Our target is a DUF370 domain-containing protein from Bacillales, or possibly one domain of it.

Its sequence is: MYVDVGFSNYVEANKIVTISRPDSSPIRRMAQKAKEEGRYIDLTQGKKTRSVIVSSDQKGTIIIGSAVQTSTIISRLDRARAKYDSASIGEIKTLELIGEGSSEQ

The binder is a nanobody, which starts as: QVQLQESGGGLVQAGGSLRLSCAVSGSTSNIFKTDWYRQAPGKQRELVASLYRDLLLNYADSVKGRFTITRDNAKNTVYLQMNSLKPEDTAVYYCHALEILGPYSGLYEDYWGQGTQVTVSS

Modelled complex:
Amino acid sequence: MYVDVGFSNYVEANKIVTISRPDSSPIRRMAQKAKEEGRYIDLTQGKKTRSVIVSSDQKGTIIIGSAVQTSTIISRLDRARAKYDSASIGEIKTLELIGEGSSEQ
Amino acid sequence: QVQLQESGGGLVQAGGSLRLSCAVSGSTSNIFKTDWYRQAPGKQRELVASLYRDLLLNYADSVKGRFTITRDNAKNTVYLQMNSLKPEDTAVYYCHALEILGPYSGLYEDYWGQGTQVTVSS
């Protein structure tokens, strides 16, 4: 299940650890350390960062800067969860990209 | 030491589908990103789709909604499913992998496959 995070970028929803605003001191320090370590992915295309997404797998954590507001990403996740719950039962269709056809907002 | 082998290219009529495969072998533990690029005659190579491990997907605007990048971890194979093909999709398609060389180094190594031809007739 993938969530649209702007500019045709899609994050695996089940691997999202946190979605945060970029402007708190702990988030800024985490993002700076990730940049220094090559674990930061800037998806803003030069626009203002509106959200910071922490995503993790077996090989570690990446930090994603998005120009999409945190509330919008959370709304997209909630729609994905509602759709998943409606399709619950053994033959769950692999969800298409959430927010497909939407431009960055 | 990463080796990339593409397959699945060919001729197809407009509106048709193809699935490209990129078999990834060798020391794959530090592969951070796997991509599909394409190059039409006389044009610069362009990014088509990206896969950042199992965490993040990206698509070029020209292929969004028609192409899908996926990975089979058991086979170490990355796929590009291409639907609703157009003559403008005619190109040599290249698999590309980015290996990060150690933490904090900022160094990386690029690996390229030999390419596979996709031709879409009108």

The site combines an exposed strand edge near the target's Tyr10, a nonpolar patch around its Ile41, and charged residues including Glu37 and Asp57. The nanobody approaches mainly through CDR2. Numbering runs sequentially along each chain, without an antibody scheme. Every structure and change in binding here is a prediction, not a measurement. Each step modifies the best design so far, the incumbent, and is compared with it.

## Step 1: Position 54

We begin in CDR2 with D54G. The binder's Asp54 only grazes the target's Tyr2, Glu12, Lys15 and Asp57.

The variant underperforms in silico, and we keep the starting design. It has no reliable docked model. Such faint contacts explain little, but glycine may make the loop too flexible.

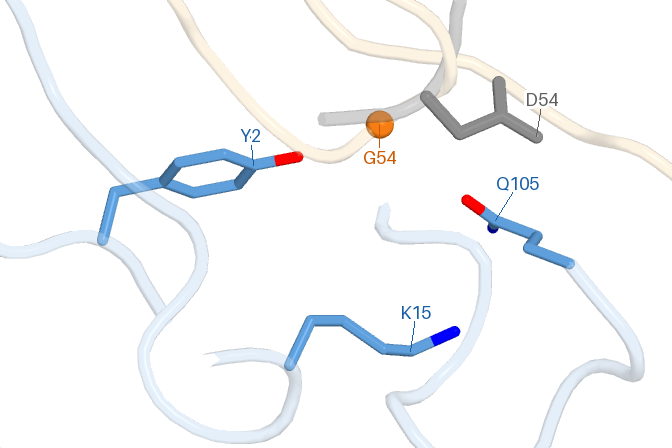
D54G near the target's Tyr2, Lys15 and Gln105, with the old side chain gray, the new one orange and target residues blue. In every panel, a dashed line is a polar contact in that particular model; a bond that most other predictions lack is treated as absent in the text.

## Step 2: Positions 53, 100 and 106

Next come R53L, I100K and G106P. The binder's Arg53 forms a salt bridge with the target's Asp57 and rests against Lys59. In CDR3, Ile100 and Gly106 make no lasting contact.

In silico, this combination underperforms badly and is discarded. Its placement is uncertain. Leucine cannot form the salt bridge and proline may distort CDR3, but we cannot apportion blame.

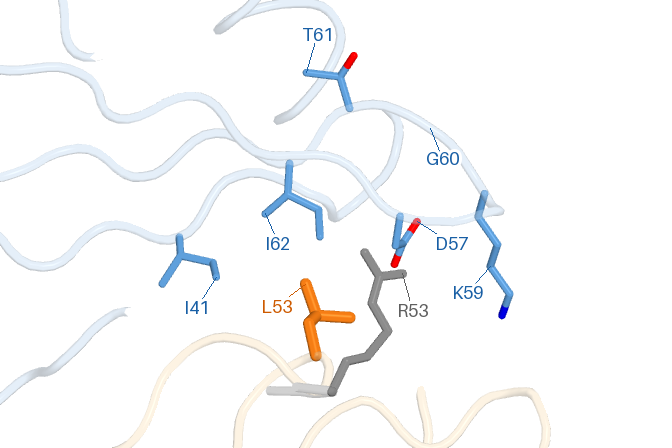
R53L beside the target's Asp57, Lys59 and Ile62.

## Step 3: Position 56

L56R replaces a CDR2 leucine nestled against the target's Ile41 and Leu43.

It underperforms the incumbent by a wide margin in silico. No dependable binding geometry emerges, probably because this nonpolar patch offers a buried charge no partner.

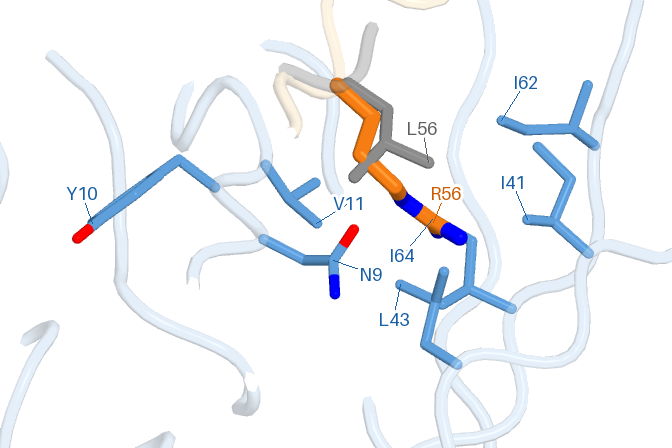
L56R, overlaid on the incumbent's pose, near the target's Ile41, Leu43 and Ile64.

## Step 4: Positions 32, 55 and 56

Now consider F32D, L55N and L56F. The binder's Phe32, in CDR1, has no steady contact. Its Leu55 bonds backbone to backbone with the target's Glu12 and lies against Lys15, Ser56, Asp57 and Ile62, while its Leu56 meets the nonpolar patch.

The trio underperforms heavily in silico and is dropped. The complex cannot be modelled with confidence. Asparagine may sacrifice nonpolar packing, and phenylalanine may crowd the patch, though no substitution is isolated.

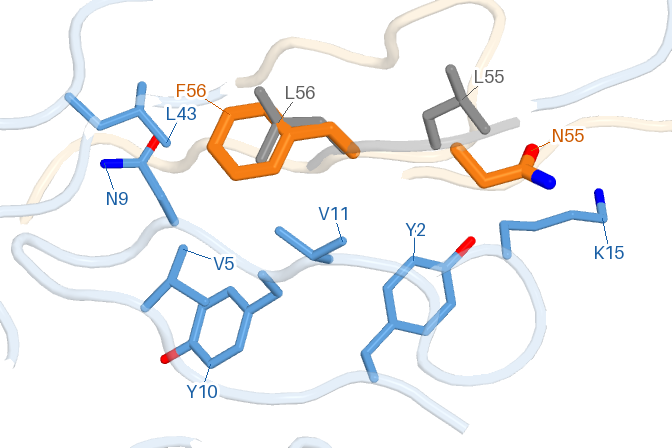
L55N and L56F, overlaid on the incumbent's pose, near the target's Val11, Lys15 and Leu43.

## Step 5: Position 57

L57S alters a CDR2 residue that leans on the target's Tyr2 and pairs its backbone with Tyr10.

The result underperforms sharply in silico, so leucine stays. No convincing pose is found. Serine can make the same backbone bond, so the likelier loss is the nonpolar side chain against Tyr2.

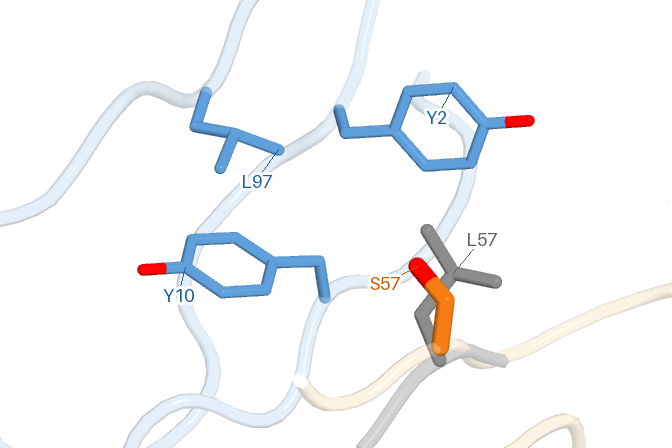
L57S beside the target's Tyr2, Tyr10 and Leu97.

## Step 6: Positions 56 and 58

Here L56I accompanies N58P. The binder's Leu56 contacts the target's Ile41 and Leu43, and its Asn58 hydrogen-bonds to the target's Asn9 and Ser8 backbone.

This pair greatly underperforms in silico and is set aside. Its docking is unresolved. Proline suits a paired strand poorly and removes the polar side chain, although isoleucine may contribute too.

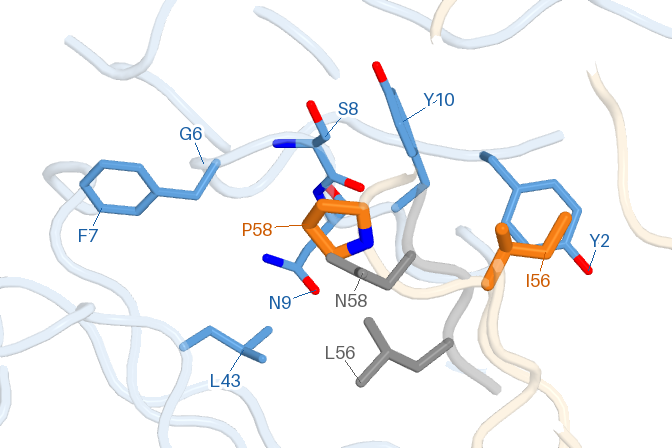
N58P and L56I, overlaid on the incumbent's pose, along the target's Ser8, Asn9 and Tyr10.

## Step 7: Positions 55, 58 and 103

This step combines L55I, N58S and P103S. The binder's Leu55 sits by the target's Lys15 and Ile62, its Asn58 bonds to Ser8 and Asn9, and its Pro103, in CDR3, has no stable partner.

The design outperforms the incumbent by far in silico, and all three substitutions carry forward. Ile55 preserves the leucine's contacts, Ser58 keeps only the hydrogen bond to the target's Asn9, and Ser103 brushes the target's Glu36, Glu37 and Gly38. These contacts hardly explain the gain. Branched isoleucine may favor a strand conformation, or removing proline may relax CDR3.

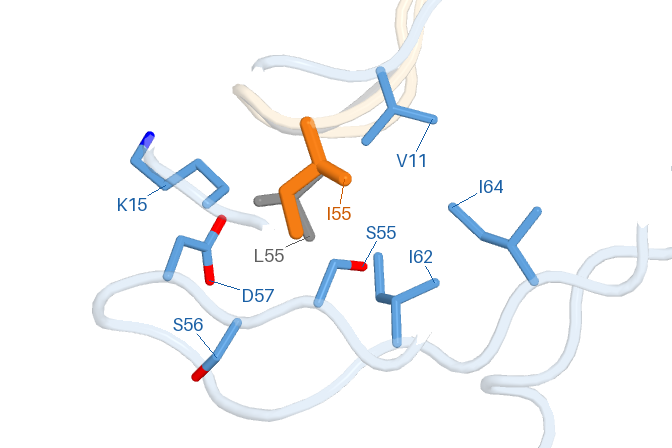
L55I among the target's Val11, Lys15, Asp57 and Ile62.

## Step 8: Positions 104 and 108

In CDR3 we try Y104H and Y108F. The binder's Tyr104 now only skims the target's Glu36 and Glu37, and its Tyr108 makes no consistent contact.

Together they outperform in silico, giving a new incumbent. His104 lies against the target's Glu37 and hydrogen-bonds to it, while Phe108 settles onto Gly38. Either could help, since histidine complements a carboxylate and glycine leaves room for a ring.

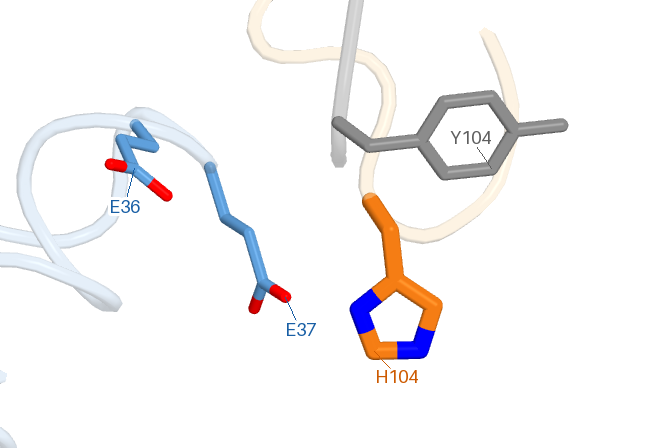
Y104H beside the target's Glu36 and Glu37.

## Step 9: Positions 104 and 105

H104S and S105Y change that bonded histidine and the neighboring serine, which lightly touches the target's Glu36.

The variant underperforms in silico, and neither change is kept. Ser104 scarcely reaches the target's Glu37, while Tyr105 rests on both glutamates. The added packing may not repay the lost hydrogen bond.

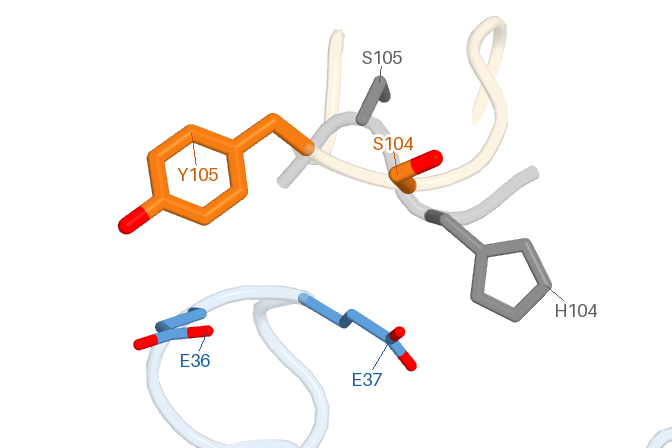
S105Y and H104S facing the target's Glu36 and Glu37.

## Step 10: Positions 32 and 55

We turn to F32W and I55H. In the incumbent, Phe32 rests on the target's Ile41 and Ile62, and Ile55 fits among its Lys15, Ser56, Asp57 and Ile62.

In silico the pair underperforms severely and is rejected. Trp32 also reaches the target's Arg39, and His55 adds hydrogen bonds to its Ser55 and Asp57. However, the binder's Ser29 loses its backbone bond to Lys59, and its Arg53 stops packing against Asp57. The larger rings may displace their neighbors.

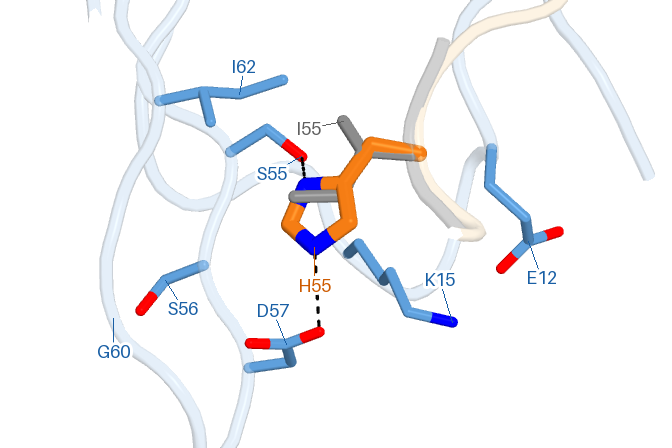
I55H among the target's Lys15, Ser55, Asp57 and Ile62.

## Step 11: Positions 53, 57 and 58

R53N, L57I and S58V all fall in CDR2. Arg53 holds the salt bridge and bonds to the target's backbone at Lys59 and Gly60. Leu57 meets the target's Tyr2 and Tyr10, and Ser58 bonds to its Asn9.

The incumbent stands, as this design underperforms it greatly in silico. Ile57 keeps the same contacts, but Asn53 offers the target's Asp57 only a neutral hydrogen bond, and Val58 merely touches Asn9. The binder's Tyr59 also loses its backbone pairing with the target's Ser8. These polar losses plausibly add up.

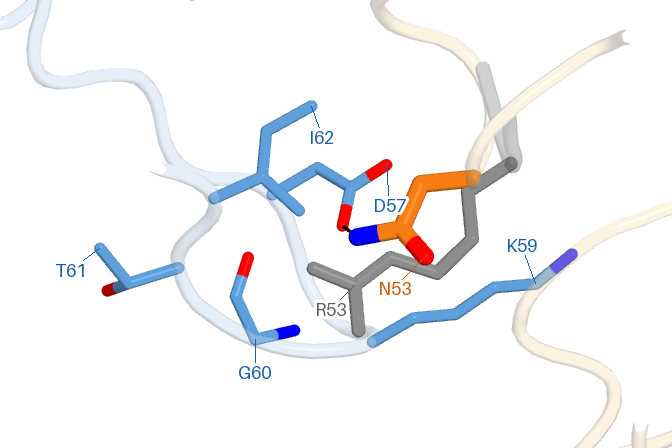
R53N near the target's Asp57, Lys59 and Gly60.

## Step 12: Position 105

S105Y now appears alone, replacing the serine that grazes the target's Glu36.

It underperforms in silico and is not adopted. Tyr105 only brushes the glutamates, and the binder's His104 no longer packs against Glu37. The ring may add bulk without a useful partner, so we cannot pin step 9 on H104S alone.

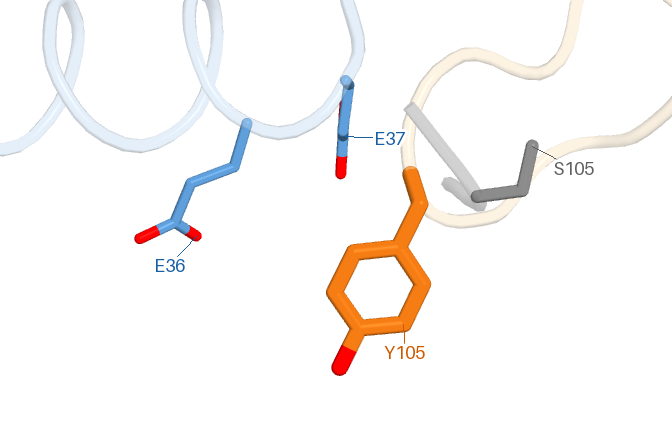
S105Y near the target's Glu36 and Glu37.

## Step 13: Positions 52, 53 and 105

Take Y52N, R53D and S105Q together. The binder's Tyr52 covers the target's Ile41, its Arg53 pairs with Asp57, and its Ser105 skims Glu36.

The set underperforms drastically in silico, leaving the incumbent unchanged. No trustworthy complex is predicted. An aspartate facing the target's Asp57 should be repelled, and losing the tyrosine ring may compound that.

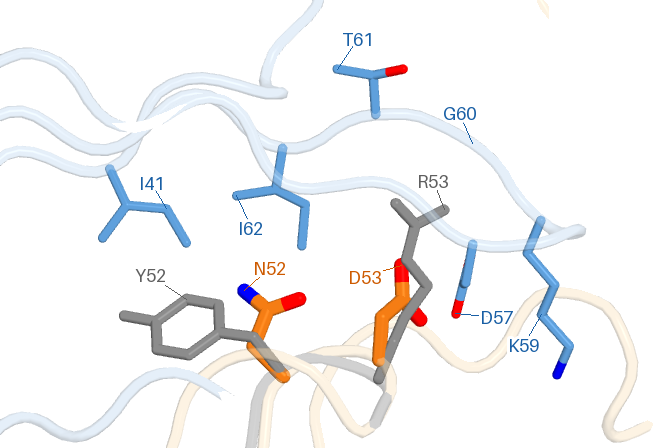
R53D and Y52N near the target's Ile41, Asp57 and Lys59.

## Step 14: Position 100

I100K returns by itself. The binder's Ile100 now makes glancing contact with the target's Glu37.

This substitution outperforms the incumbent in silico and is retained. Lys100 hydrogen-bonds to the backbone of the target's Glu37, and its charge probably suits this acidic region. The gain comes despite some losses, including His104's packing on Glu37. That casts suspicion on the other substitutions in step 2, though the background differed.

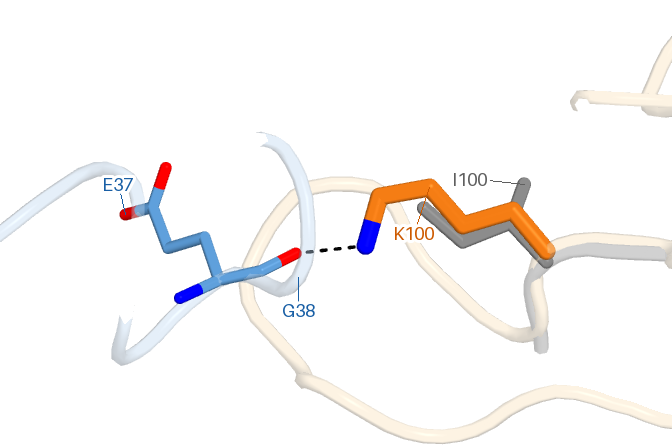
I100K beside the target's Glu37 and Gly38.

## Step 15: Positions 58 and 100

S58L and K100S replace the binder residues that hydrogen-bond to the target's Asn9 and Glu37 backbone, respectively.

The design underperforms by a large margin in silico, and both are rejected. Leu58 presses against the target's Asn9 and Leu43, while Ser100 finds no steady partner. As with Val58, the binder's Tyr59 unpairs from the target's Ser8, suggesting that a nonpolar residue at 58 disturbs the strand.

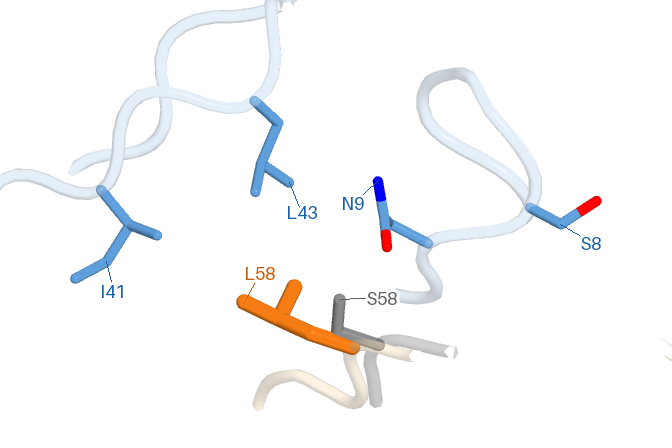
S58L near the target's Ser8, Asn9 and Leu43.

## Step 16: Positions 53, 54 and 108

Here we have R53S, D54E and F108L. The binder's Arg53 engages the target's Asp57, Lys59, Gly60 and Ile62. Its Asp54 sits at the fringe, and its Phe108 covers Gly38.

In silico, the variant underperforms substantially and is discarded. Ser53 and the backbone of Glu54 hydrogen-bond to the target's Asp57, but Leu108 loses contact. The nanobody shifts, and its Phe32 leaves the target's Ile41 and Ile62. Losing the arginine anchor is a plausible cause, though not an isolated one.

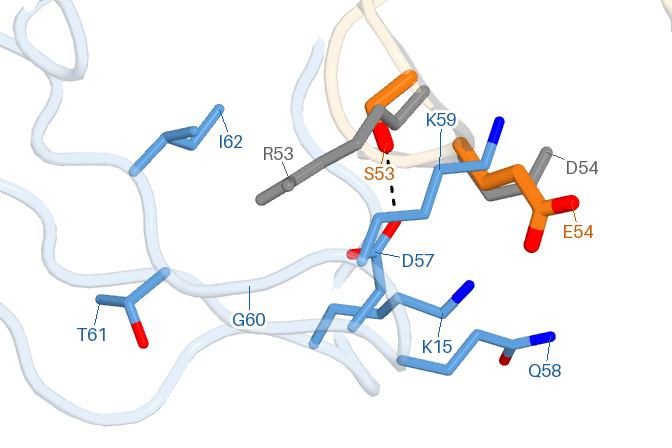
R53S and D54E near the target's Lys15, Asp57 and Lys59.

## What this target wants

The best design comes from step 14 and carries L55I, N58S, I100K, P103S, Y104H and Y108F. It far outperforms the start in silico, with a confidently modelled interface.

Its sequence is: QVQLQESGGGLVQAGGSLRLSCAVSGSTSNIFKTDWYRQAPGKQRELVASLYRDILLSYADSVKGRFTITRDNAKNTVYLQMNSLKPEDTAVYYCHALEKLGSHSGLFEDYWGQGTQVTVSS

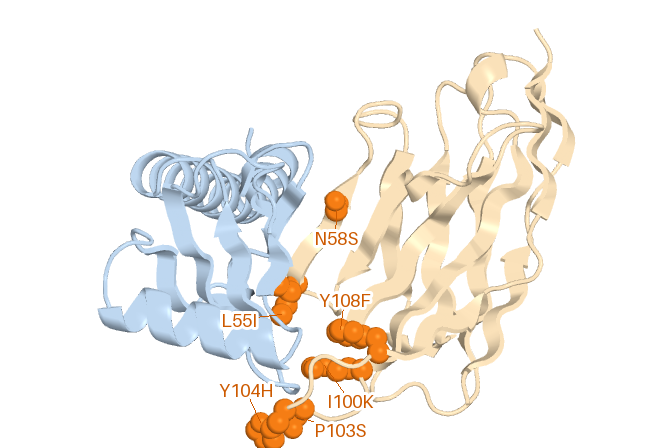
The final complex, with the target pale blue, the binder pale orange and side chains that differ from the start as orange spheres.

The predictions favor a CDR2 strand whose positions 55, 57 and 59 pair with the target's backbone at Glu12, Tyr10 and Ser8. They favor aliphatic side chains at binder positions 55 to 57, a small polar one at 58, and aromatic rings at 32 and 52 over the target's Ile41. Arginine at 53 appears to anchor the loop to the target's Asp57, although it is never changed alone.

In CDR3, the predictions favor lysine at 100 and, as a pair, histidine at 104 and phenylalanine at 108, all facing the target's Glu37 and Gly38. Single substitutions argue against glycine at 54, arginine at 56, serine at 57 and tyrosine at 105. Combined ones also caution against proline or nonpolar side chains at 58, and against extra bulk that gains contacts at its neighbors' expense.